# Fitting a nanobody to an MmcQ-like protein

This largely helical site on an MmcQ-like protein mixes oily side chains with charged ones, so a nanobody must cover hydrophobic surface without stranding charges away from water. All structures and binding outcomes here are computed predictions, not measurements.

Target: MKPHEYPAVEALLLDQVGATSDMPFGPEVICYRVCGKIFAILAWQDSPMNLNLKCEPGRAMLLREQFAAIKPGYHMNKKHWNTLTLDGSLPLDFIREEIHHSYERVVAGLKKSERESLKGPRA

Starting nanobody: EVQLVESGGGVVQPGGSLRLSCAASGFTIGRYAMYWYRQAAGIERELIAAILSTGIILYVDSVKGRFTISRDNSENTMYLQMNSLRAEDTGLYYCAREYNTLLEENVEEGDFPSWGQGTLVTVSS

Co-folded model of the target and the binder:
């Protein structure tokens, strides 16, 4: 299995409506945000890369039990965050689904006005 | 309106089988992750099975090999086939759908947009 590569993974992250990115903790990690709130953290310089995603606690627990590449969130609230090791064992369409799941969890916590701003003409 | 209706519960002896149904309306079932939860008396609702939008299926260890989740997109219905039932499987079974907050649903973090009413499964001699 070939590890997933940075351009392919970043494309999935930035495809989320209203997604932006920054490096508030230095160049080793990229934070992905919607309305200022982090929905993903990519350790893009790791080999293989690691991706932190928010996840519903019951789903997070089941994923960790089924996939060796999924662990409790590194440096994150372990109840709500997983770390995905992007070593190629997780199919790319599954990674897309988990990115979207994390995005939806964060969007659900936004103020109503912020959620409405995401429903613009392009949405 | 998004609605989920569970059915198929009943009383069964240990070792028996039941098939639960979750009939969905107001959305296309195959586009969402879908879940089965169960709630035994005095215990929090527990996620026991999931079918993701990609078709990946997840089970809690206590039901692996005995329960099978599936969906029929033409009937817009999800199923839980429960075999080799045990007394500890007794409880109220609920289905649920994953969030989609961009479809103008006003939901709080941690809430699913819709739950069914539940269907009771009793496993007793």
């Amino acid at each position: 299995m070939k590890p997933h590569e940075y351009p392919a993974v970043e494309a999935l992250l930035l495809d989320q409506v209203g997604a932006t990115s920054d490096m508030p903790f230095g160049p080793e990690v990229i934070c992905y945000r919607v309305c200022g709130k982090i929905f993903a953290i990519l350790a893009w310089q790791d080999s293989p890369m690691n991706l932190n995603l928010k996840c519903e606690p019951g789903r997070a627990m089941l994923l960790r039990e089924q996939f060796a590449a999924i662990k409790p969130g590194y440096h994150m609230n372990k109840k709500h965050w997983n770390t995905l090791t992007l070593d190629g064992s997780l199919p790319l369409d599954f990674i897309r689904e988990e990115i979207h799941h994390s995005y939806e969890r964060v969007v659900a916590g936004l103020k109503k006005s912020e959620r409405e701003s995401l429903k613009g003409p392009r949405a | 309106e998004v609605q989920l209706v569970e059915s198929g519960g009943g009383v069964v002896q240990p070792g028996g089988s039941l098939r639960l149904s979750c009939a969905a309306s107001g959305f296309t079932i195959g586009r969402y992750a879908m879940y089965w939860y169960r709630q035994a008396a005095g215990i929090e609702r527990e996620l026991i099975a999931a079918i993701l939008s990609t078709g990946i299926i997840l089970y809690v260890d206590s039901v692996k090999g005995r329960f099978t989740i599936s969906r029929d997109n033409s009937e817009n219905t999800m199923y839980l086939q429960m075999n080799s039932l045990r007394a500890e499987d007794t409880g109220l079974y609920y289905c649920a759908r994953e969030y989609n907050t961009l479809l103008e649903e006003n939901v709080e973090e941690g809430d699913f947009p819709s739950w069914g009413q539940g269907t009771l499964v009793t496993v007793s001699s």

Numbering is sequential along each chain rather than antibody-style. Each mutant is built on and compared with the running best, initially the starting nanobody.

## 1. Y59R

Problem: Binder Tyr59, in CDR2, grazes target Leu62. Would Y59R make the complex more or less stable?

Solution: About equally stable, as predicted, so it is not kept. Arginine also grazes Leu62, suggesting a peripheral position. Binder Glu109 loses its salt bridge to target Lys54.

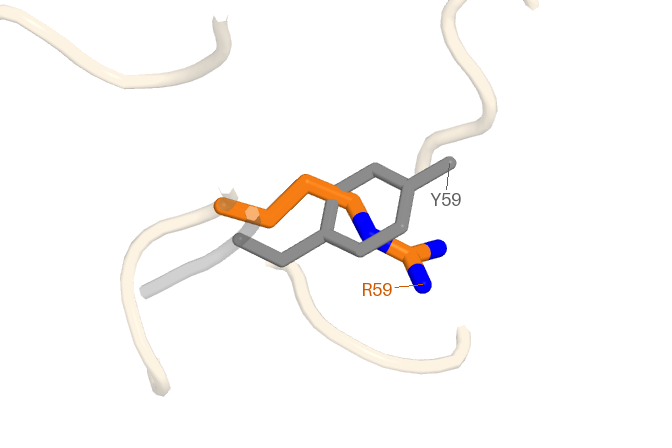
Y59R, with the old side chain gray and the new orange; target residues, blue in other close-ups, are too distant to draw. These views use one predicted model apiece and draw its polar contacts as dashes; the text counts only contacts that most of the models share.

## 2. L58Y

Problem: Binder Leu58, in CDR2, nestles against target Leu62, Leu63 and Gln66. Should I worry that L58Y might wreck binding?

Solution: Yes, predicted binding is far worse. No reliable pose emerges, but the ring is plausibly too bulky for this patch.

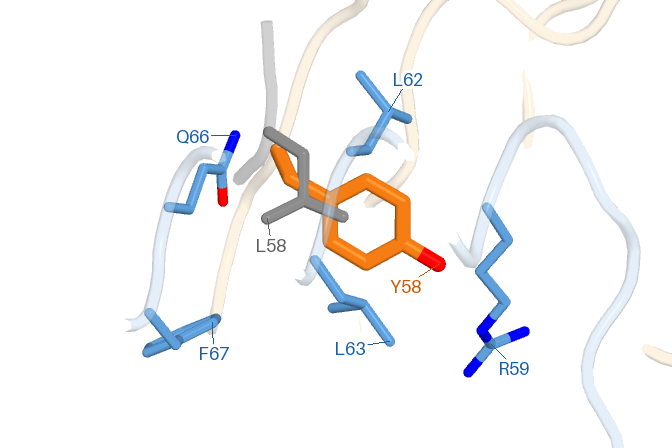
L58Y with target Leu62, Leu63 and Gln66.

## 3. T54K

Problem: Binder Thr54, in CDR2, touches target Asp93 and hydrogen-bonds to Glu97 through backbone and side chain. Would T54K be a gain or a loss?

Solution: A predicted loss, with the binder's placement uncertain. Despite the acidic neighbors, a long, positive side chain apparently cannot replace a closely held hydroxyl.

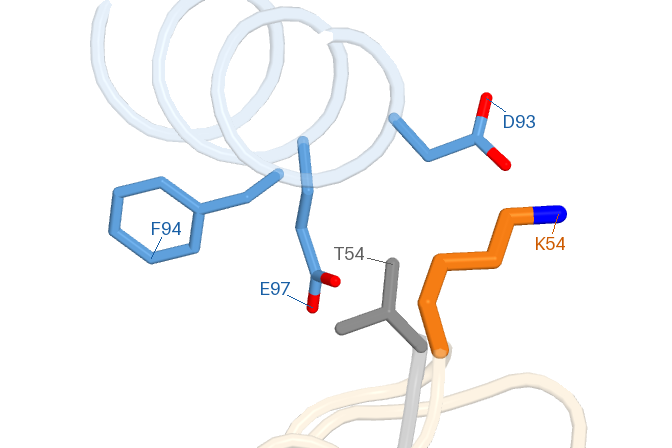
T54K with target Asp93, Phe94 and Glu97.

## 4. T54H

Problem: T54H replaces the same threonine beside target Asp93 and Glu97. Would I regret ordering it?

Solution: Probably; modelled binding gets worse. The pose is again unresolved, though histidine, like lysine, may be too large and lacks the hydroxyl.

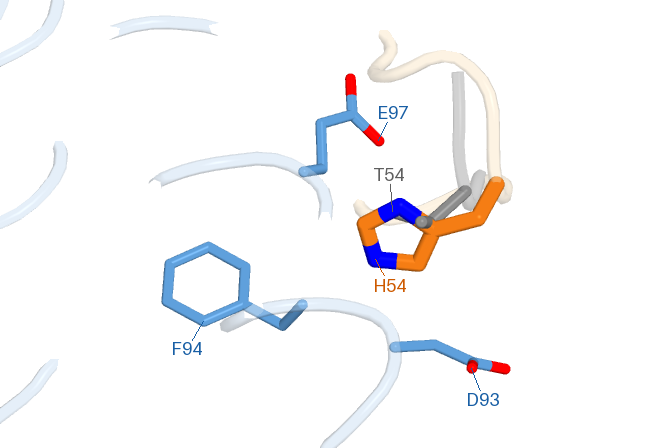
T54H with target Asp93, Phe94 and Glu97.

## 5. F112Y

Problem: Binder Phe112, in CDR3, has no consistent target contact. Would F112Y make the complex more or less stable?

Solution: Computed stability is about equal, so phenylalanine stays. Tyrosine finds no steady partner either. Binder Thr101 and Leu102 lose contact with target Ala108 and Leu118, respectively, at no evident cost.

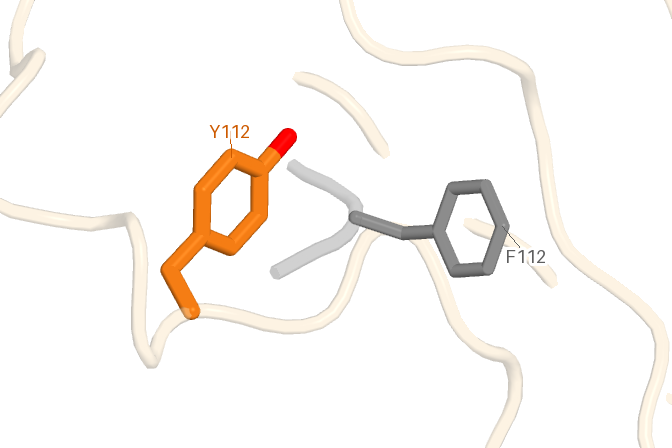
F112Y, with the old binder laid onto the new pose.

## 6. L52A

Problem: Binder Leu52, in CDR2, rests on target Phe94 and Glu97. Should I worry about L52A?

Solution: Yes, binding is predicted to fall sharply. There is no trustworthy pose; alanine is probably too short to cover Phe94.

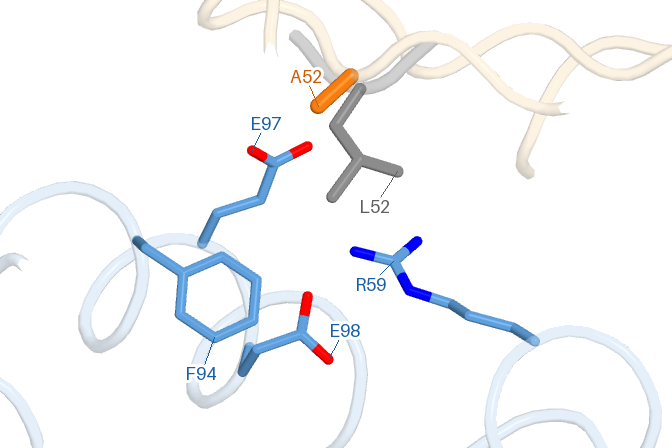
L52A laid onto the earlier pose, with target Arg59, Phe94 and Glu97.

## 7. Y99I

Problem: Binder Tyr99, in CDR3, leans on target Ala108. Is Y99I a gain or a loss?

Solution: A predicted gain, making this the running best. Ile99 lies against target Glu104 and Arg105, and binder Thr101 reaches target Val107, although binder Leu102 leaves target Leu118. The smaller side chain may let the loop settle better.

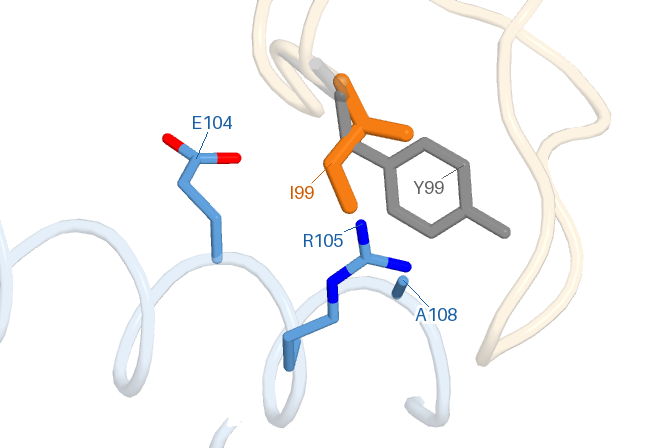
Y99I with target Glu104, Arg105 and Ala108.

## 8. T54S+P113L

Problem: Binder Thr54 hydrogen-bonds to target Glu97, while CDR3's Pro113 has no steady target partner. Would I regret ordering T54S+P113L?

Solution: No, predicted binding improves, and both mutations carry forward. Ser54 keeps the hydrogen bonds and touches target Asp93 and Phe94; Leu113 makes no lasting contact. Binder Leu102 gains target Val17 and Leu118, and binder Glu104 forms a backbone hydrogen bond with target Lys119, while binder Ile99 and Thr101 lose packing. Neither mutation can be credited alone.

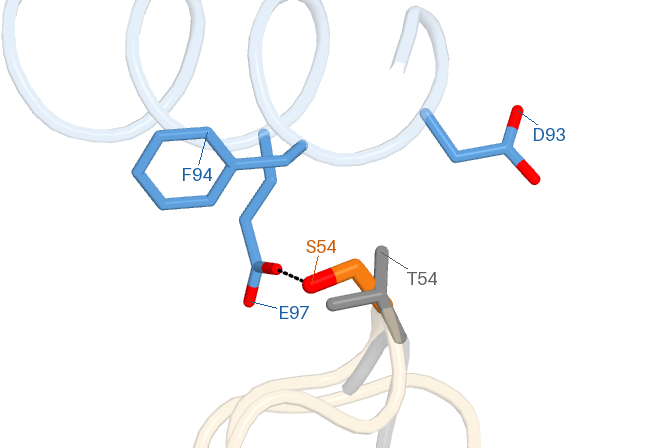
T54S with target Asp93, Phe94 and Glu97.

## 9. S53T

Problem: Binder Ser53, in CDR2, also hydrogen-bonds to target Glu97. Would S53T make the complex more or less stable?

Solution: About equally stable in the model, so serine stays. Threonine keeps the bonds and adds packing against Glu97, suggesting that the shared hydroxyl matters more than the methyl.

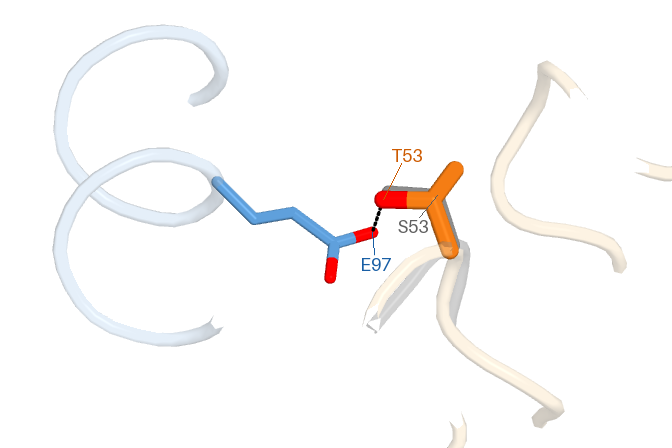
S53T with target Glu97.

## 10. D111E

Problem: Binder Asp111, in CDR3, only brushes target Ala108. Should I worry that D111E might wreck binding?

Solution: No, predicted binding improves greatly, giving a new running best. Glu111 merely skims target Arg105 and Ala108, but binder Leu102 gains target Lys119 and binder Phe112 gains target His101. The benefit may be indirect, through the loop's positioning.

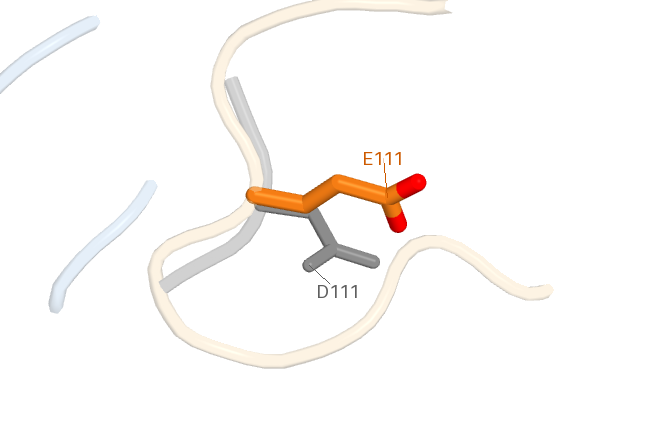
D111E, with no target residue near enough to draw.

## 11. L52D+E105D

Problem: Binder Leu52 now sits against target Arg59 and Phe94; CDR3's Glu105 has no regular contact. Is L52D+E105D a gain or a loss?

Solution: A large predicted loss, without a dependable pose. Charge beside Phe94 is the likelier cause, since L52A also suggests a need for hydrophobic bulk, but E105D may contribute.

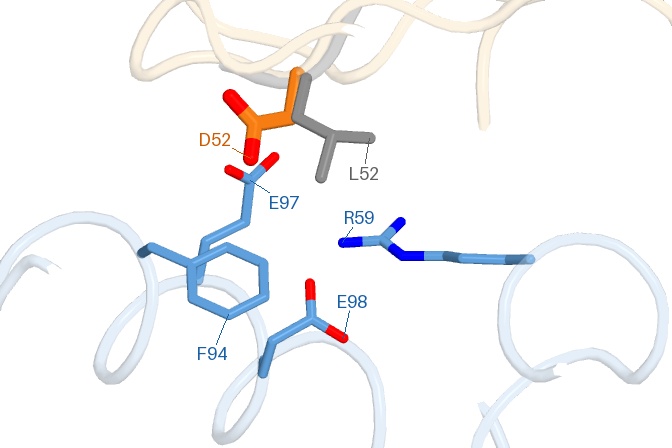
L52D laid onto the earlier pose, with target Arg59, Phe94 and Glu97.

## 12. Y59F

Problem: Binder Tyr59 still only grazes target Leu62. Would I regret ordering Y59F?

Solution: Not really; expected binding hardly changes, and the running best stands. Phenylalanine makes the same glancing contact, so the hydroxyl seems dispensable.

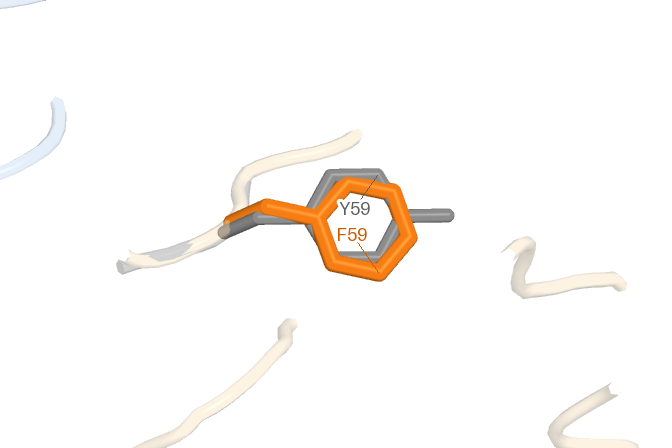
Y59F, with no target residue near enough to draw.

## 13. L58H

Problem: Binder Leu58 still contacts target Leu62, Leu63 and Gln66. Would L58H make the complex more or less stable?

Solution: Far less stable, by prediction, and the binder cannot be placed with confidence. As with tyrosine, a flat, polar ring seems a poor substitute for leucine's branched hydrocarbon.

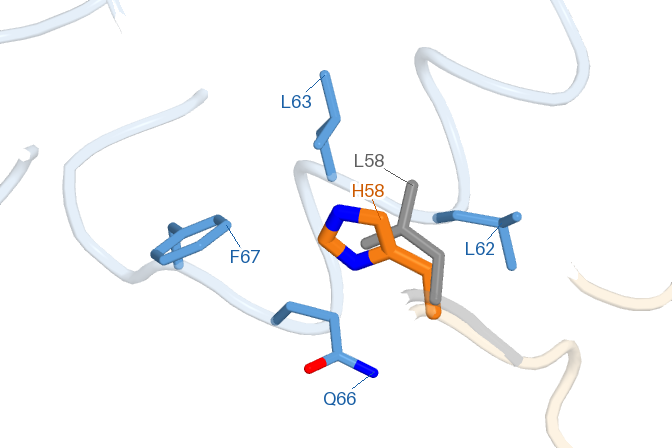
L58H with target Leu62, Leu63, Gln66 and Phe67.

## 14. S53D+F112D

Problem: Binder Ser53 bonds to target Glu97, and binder Phe112 now lies against target Glu56, His101 and Arg105. Should I worry about S53D+F112D?

Solution: Yes, binding is predicted to worsen greatly. Asp53 keeps the backbone bond but puts negative charge beside Glu97. Asp112 trades ring packing for a salt bridge to Arg105, and binder Leu102 leaves target Lys119. Repulsion and lost packing could both contribute.

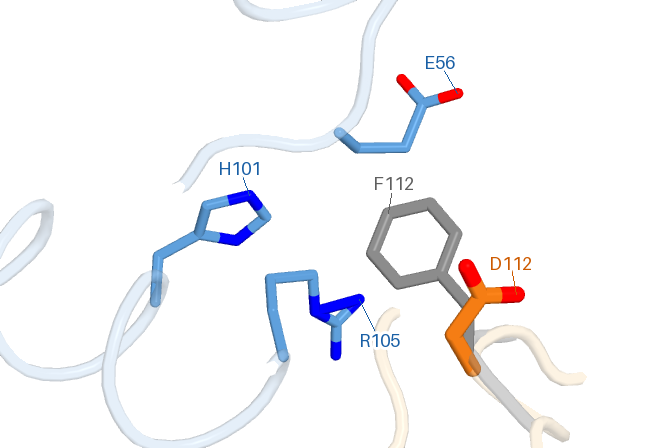
F112D with target Glu56, His101 and Arg105.

## 15. G110V

Problem: Binder Gly110, in CDR3, hydrogen-bonds backbone to backbone with target Ala108. Is G110V a gain or a loss?

Solution: A large computed loss. The bond disappears, binder Thr101 shifts from target Val107 to Ala108, and binder Leu102 loses target Lys119. Glycine probably permits a turn or close approach that valine cannot.

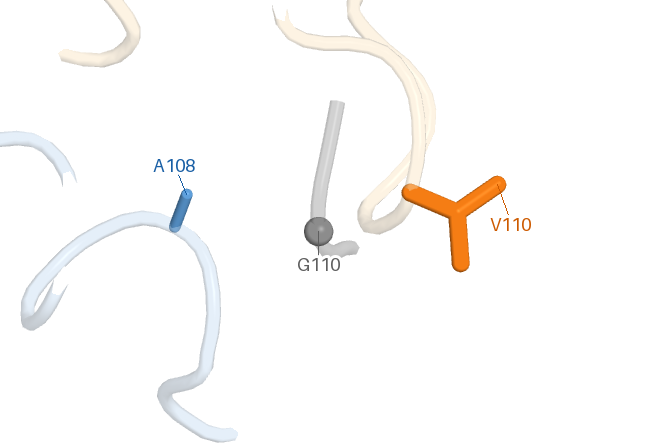
G110V with target Ala108.

## 16. E98D

Problem: Binder Glu98, in CDR3, forms a salt bridge with target Arg59 and a hydrogen bond with His101. Would I regret ordering E98D?

Solution: Probably; predicted binding weakens. Aspartate keeps the salt bridge but seems too short to reach His101. Binder Phe112 also exchanges target Glu56 and His101 for Ala108.

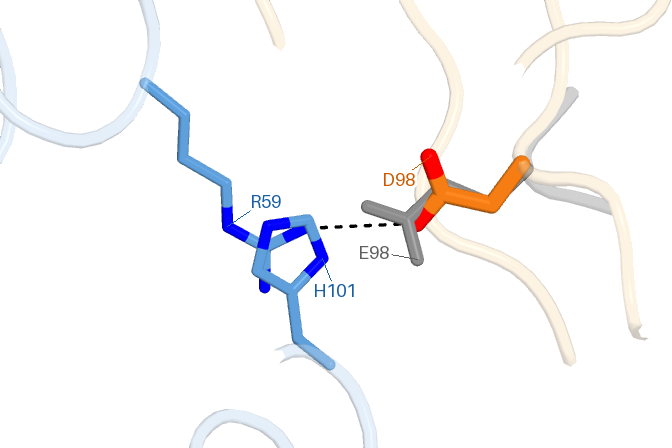
E98D with target Arg59 and His101.

## 17. E98Y+F112L

Problem: Binder Glu98 engages target Arg59 and His101, while binder Phe112 covers target Glu56, His101 and Arg105. Would E98Y+F112L make the complex more or less stable?

Solution: Much less stable, as modelled. Tyr98 touches Glu56 and His101 without the polar bonds, Leu112 scarcely reaches the target, and CDR3 loses contacts with target Val107 and Lys119. The missing salt bridge probably matters, but the mutations' effects cannot be separated.

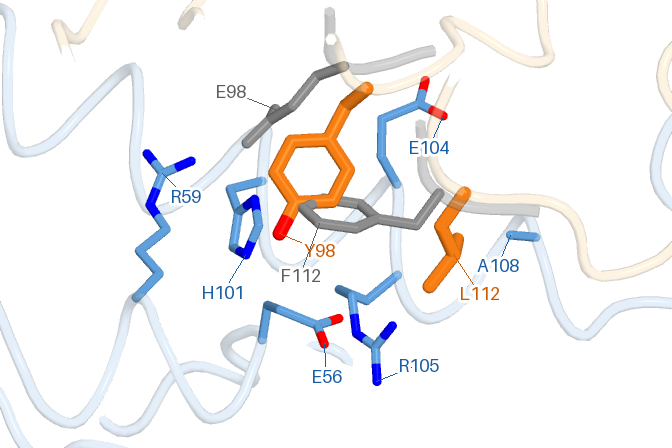
E98Y+F112L with target Glu56, Arg59, His101 and Arg105.

## 18. T101Q

Problem: Binder Thr101, in CDR3, hydrogen-bonds to target Glu104 and touches target Val107 and Arg115. Should I worry about T101Q?

Solution: Yes, binding is expected to worsen. Glutamine lies against target Glu104, Val107 and Ala108 but keeps only the backbone hydrogen bond. That packing apparently cannot replace the hydroxyl's bond.

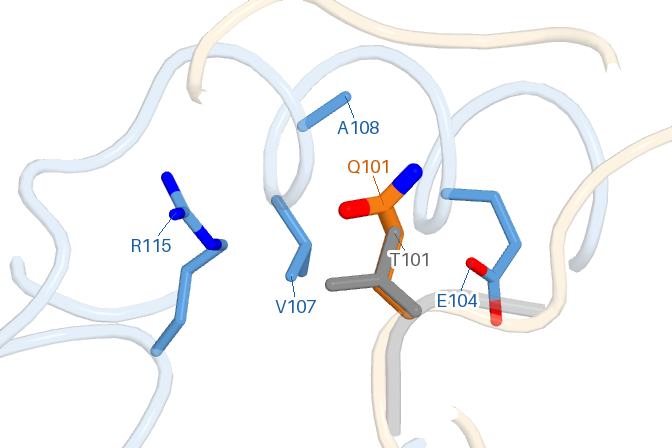
T101Q with target Glu104, Val107, Ala108 and Arg115.

## What does this target want from a binder?

The overall best carries T54S+Y99I+D111E+P113L and is predicted to bind far better than the start, in a confidently modelled pose.

Its sequence: EVQLVESGGGVVQPGGSLRLSCAASGFTIGRYAMYWYRQAAGIERELIAAILSSGIILYVDSVKGRFTISRDNSENTMYLQMNSLRAEDTGLYYCAREINTLLEENVEEGEFLSWGQGTLVTVSS

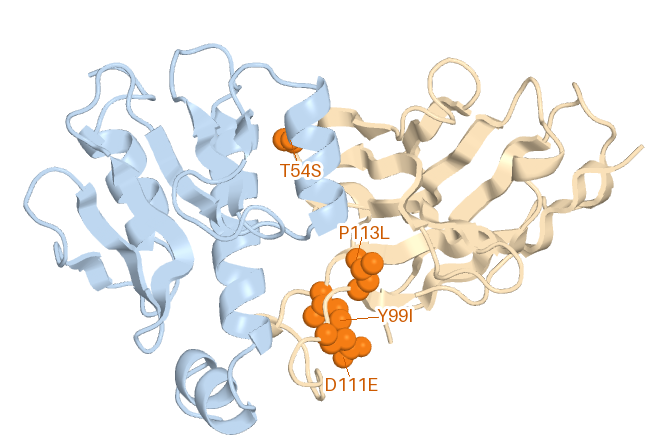
The final complex, target pale blue and binder pale orange, with side chains that differ from the start as orange spheres.

In CDR2, the predictions favor leucine at position 52, against target Phe94, and at 58, against target Leu62 and Leu63. They favor small hydroxyl side chains at 53 and 54 to hydrogen-bond with target Glu97. Binder position 59 tolerates both changes tried.

In CDR3, they favor Glu98 to span target Arg59 and His101, Thr101 to bond with target Glu104, and Gly110 to approach target Ala108. Binder Ile99 and Glu111 seem to help by positioning the loop. Binder Leu102 and Phe112 supply hydrophobic packing, though its contribution is not isolated.

The predictions argue against shrinking binder position 52, putting polar rings at 58, enlarging 54, 101 or 110, and shortening 98. On weaker evidence from paired mutations, they also discourage acidic residues at 52 and 53 and removing the ring at 112.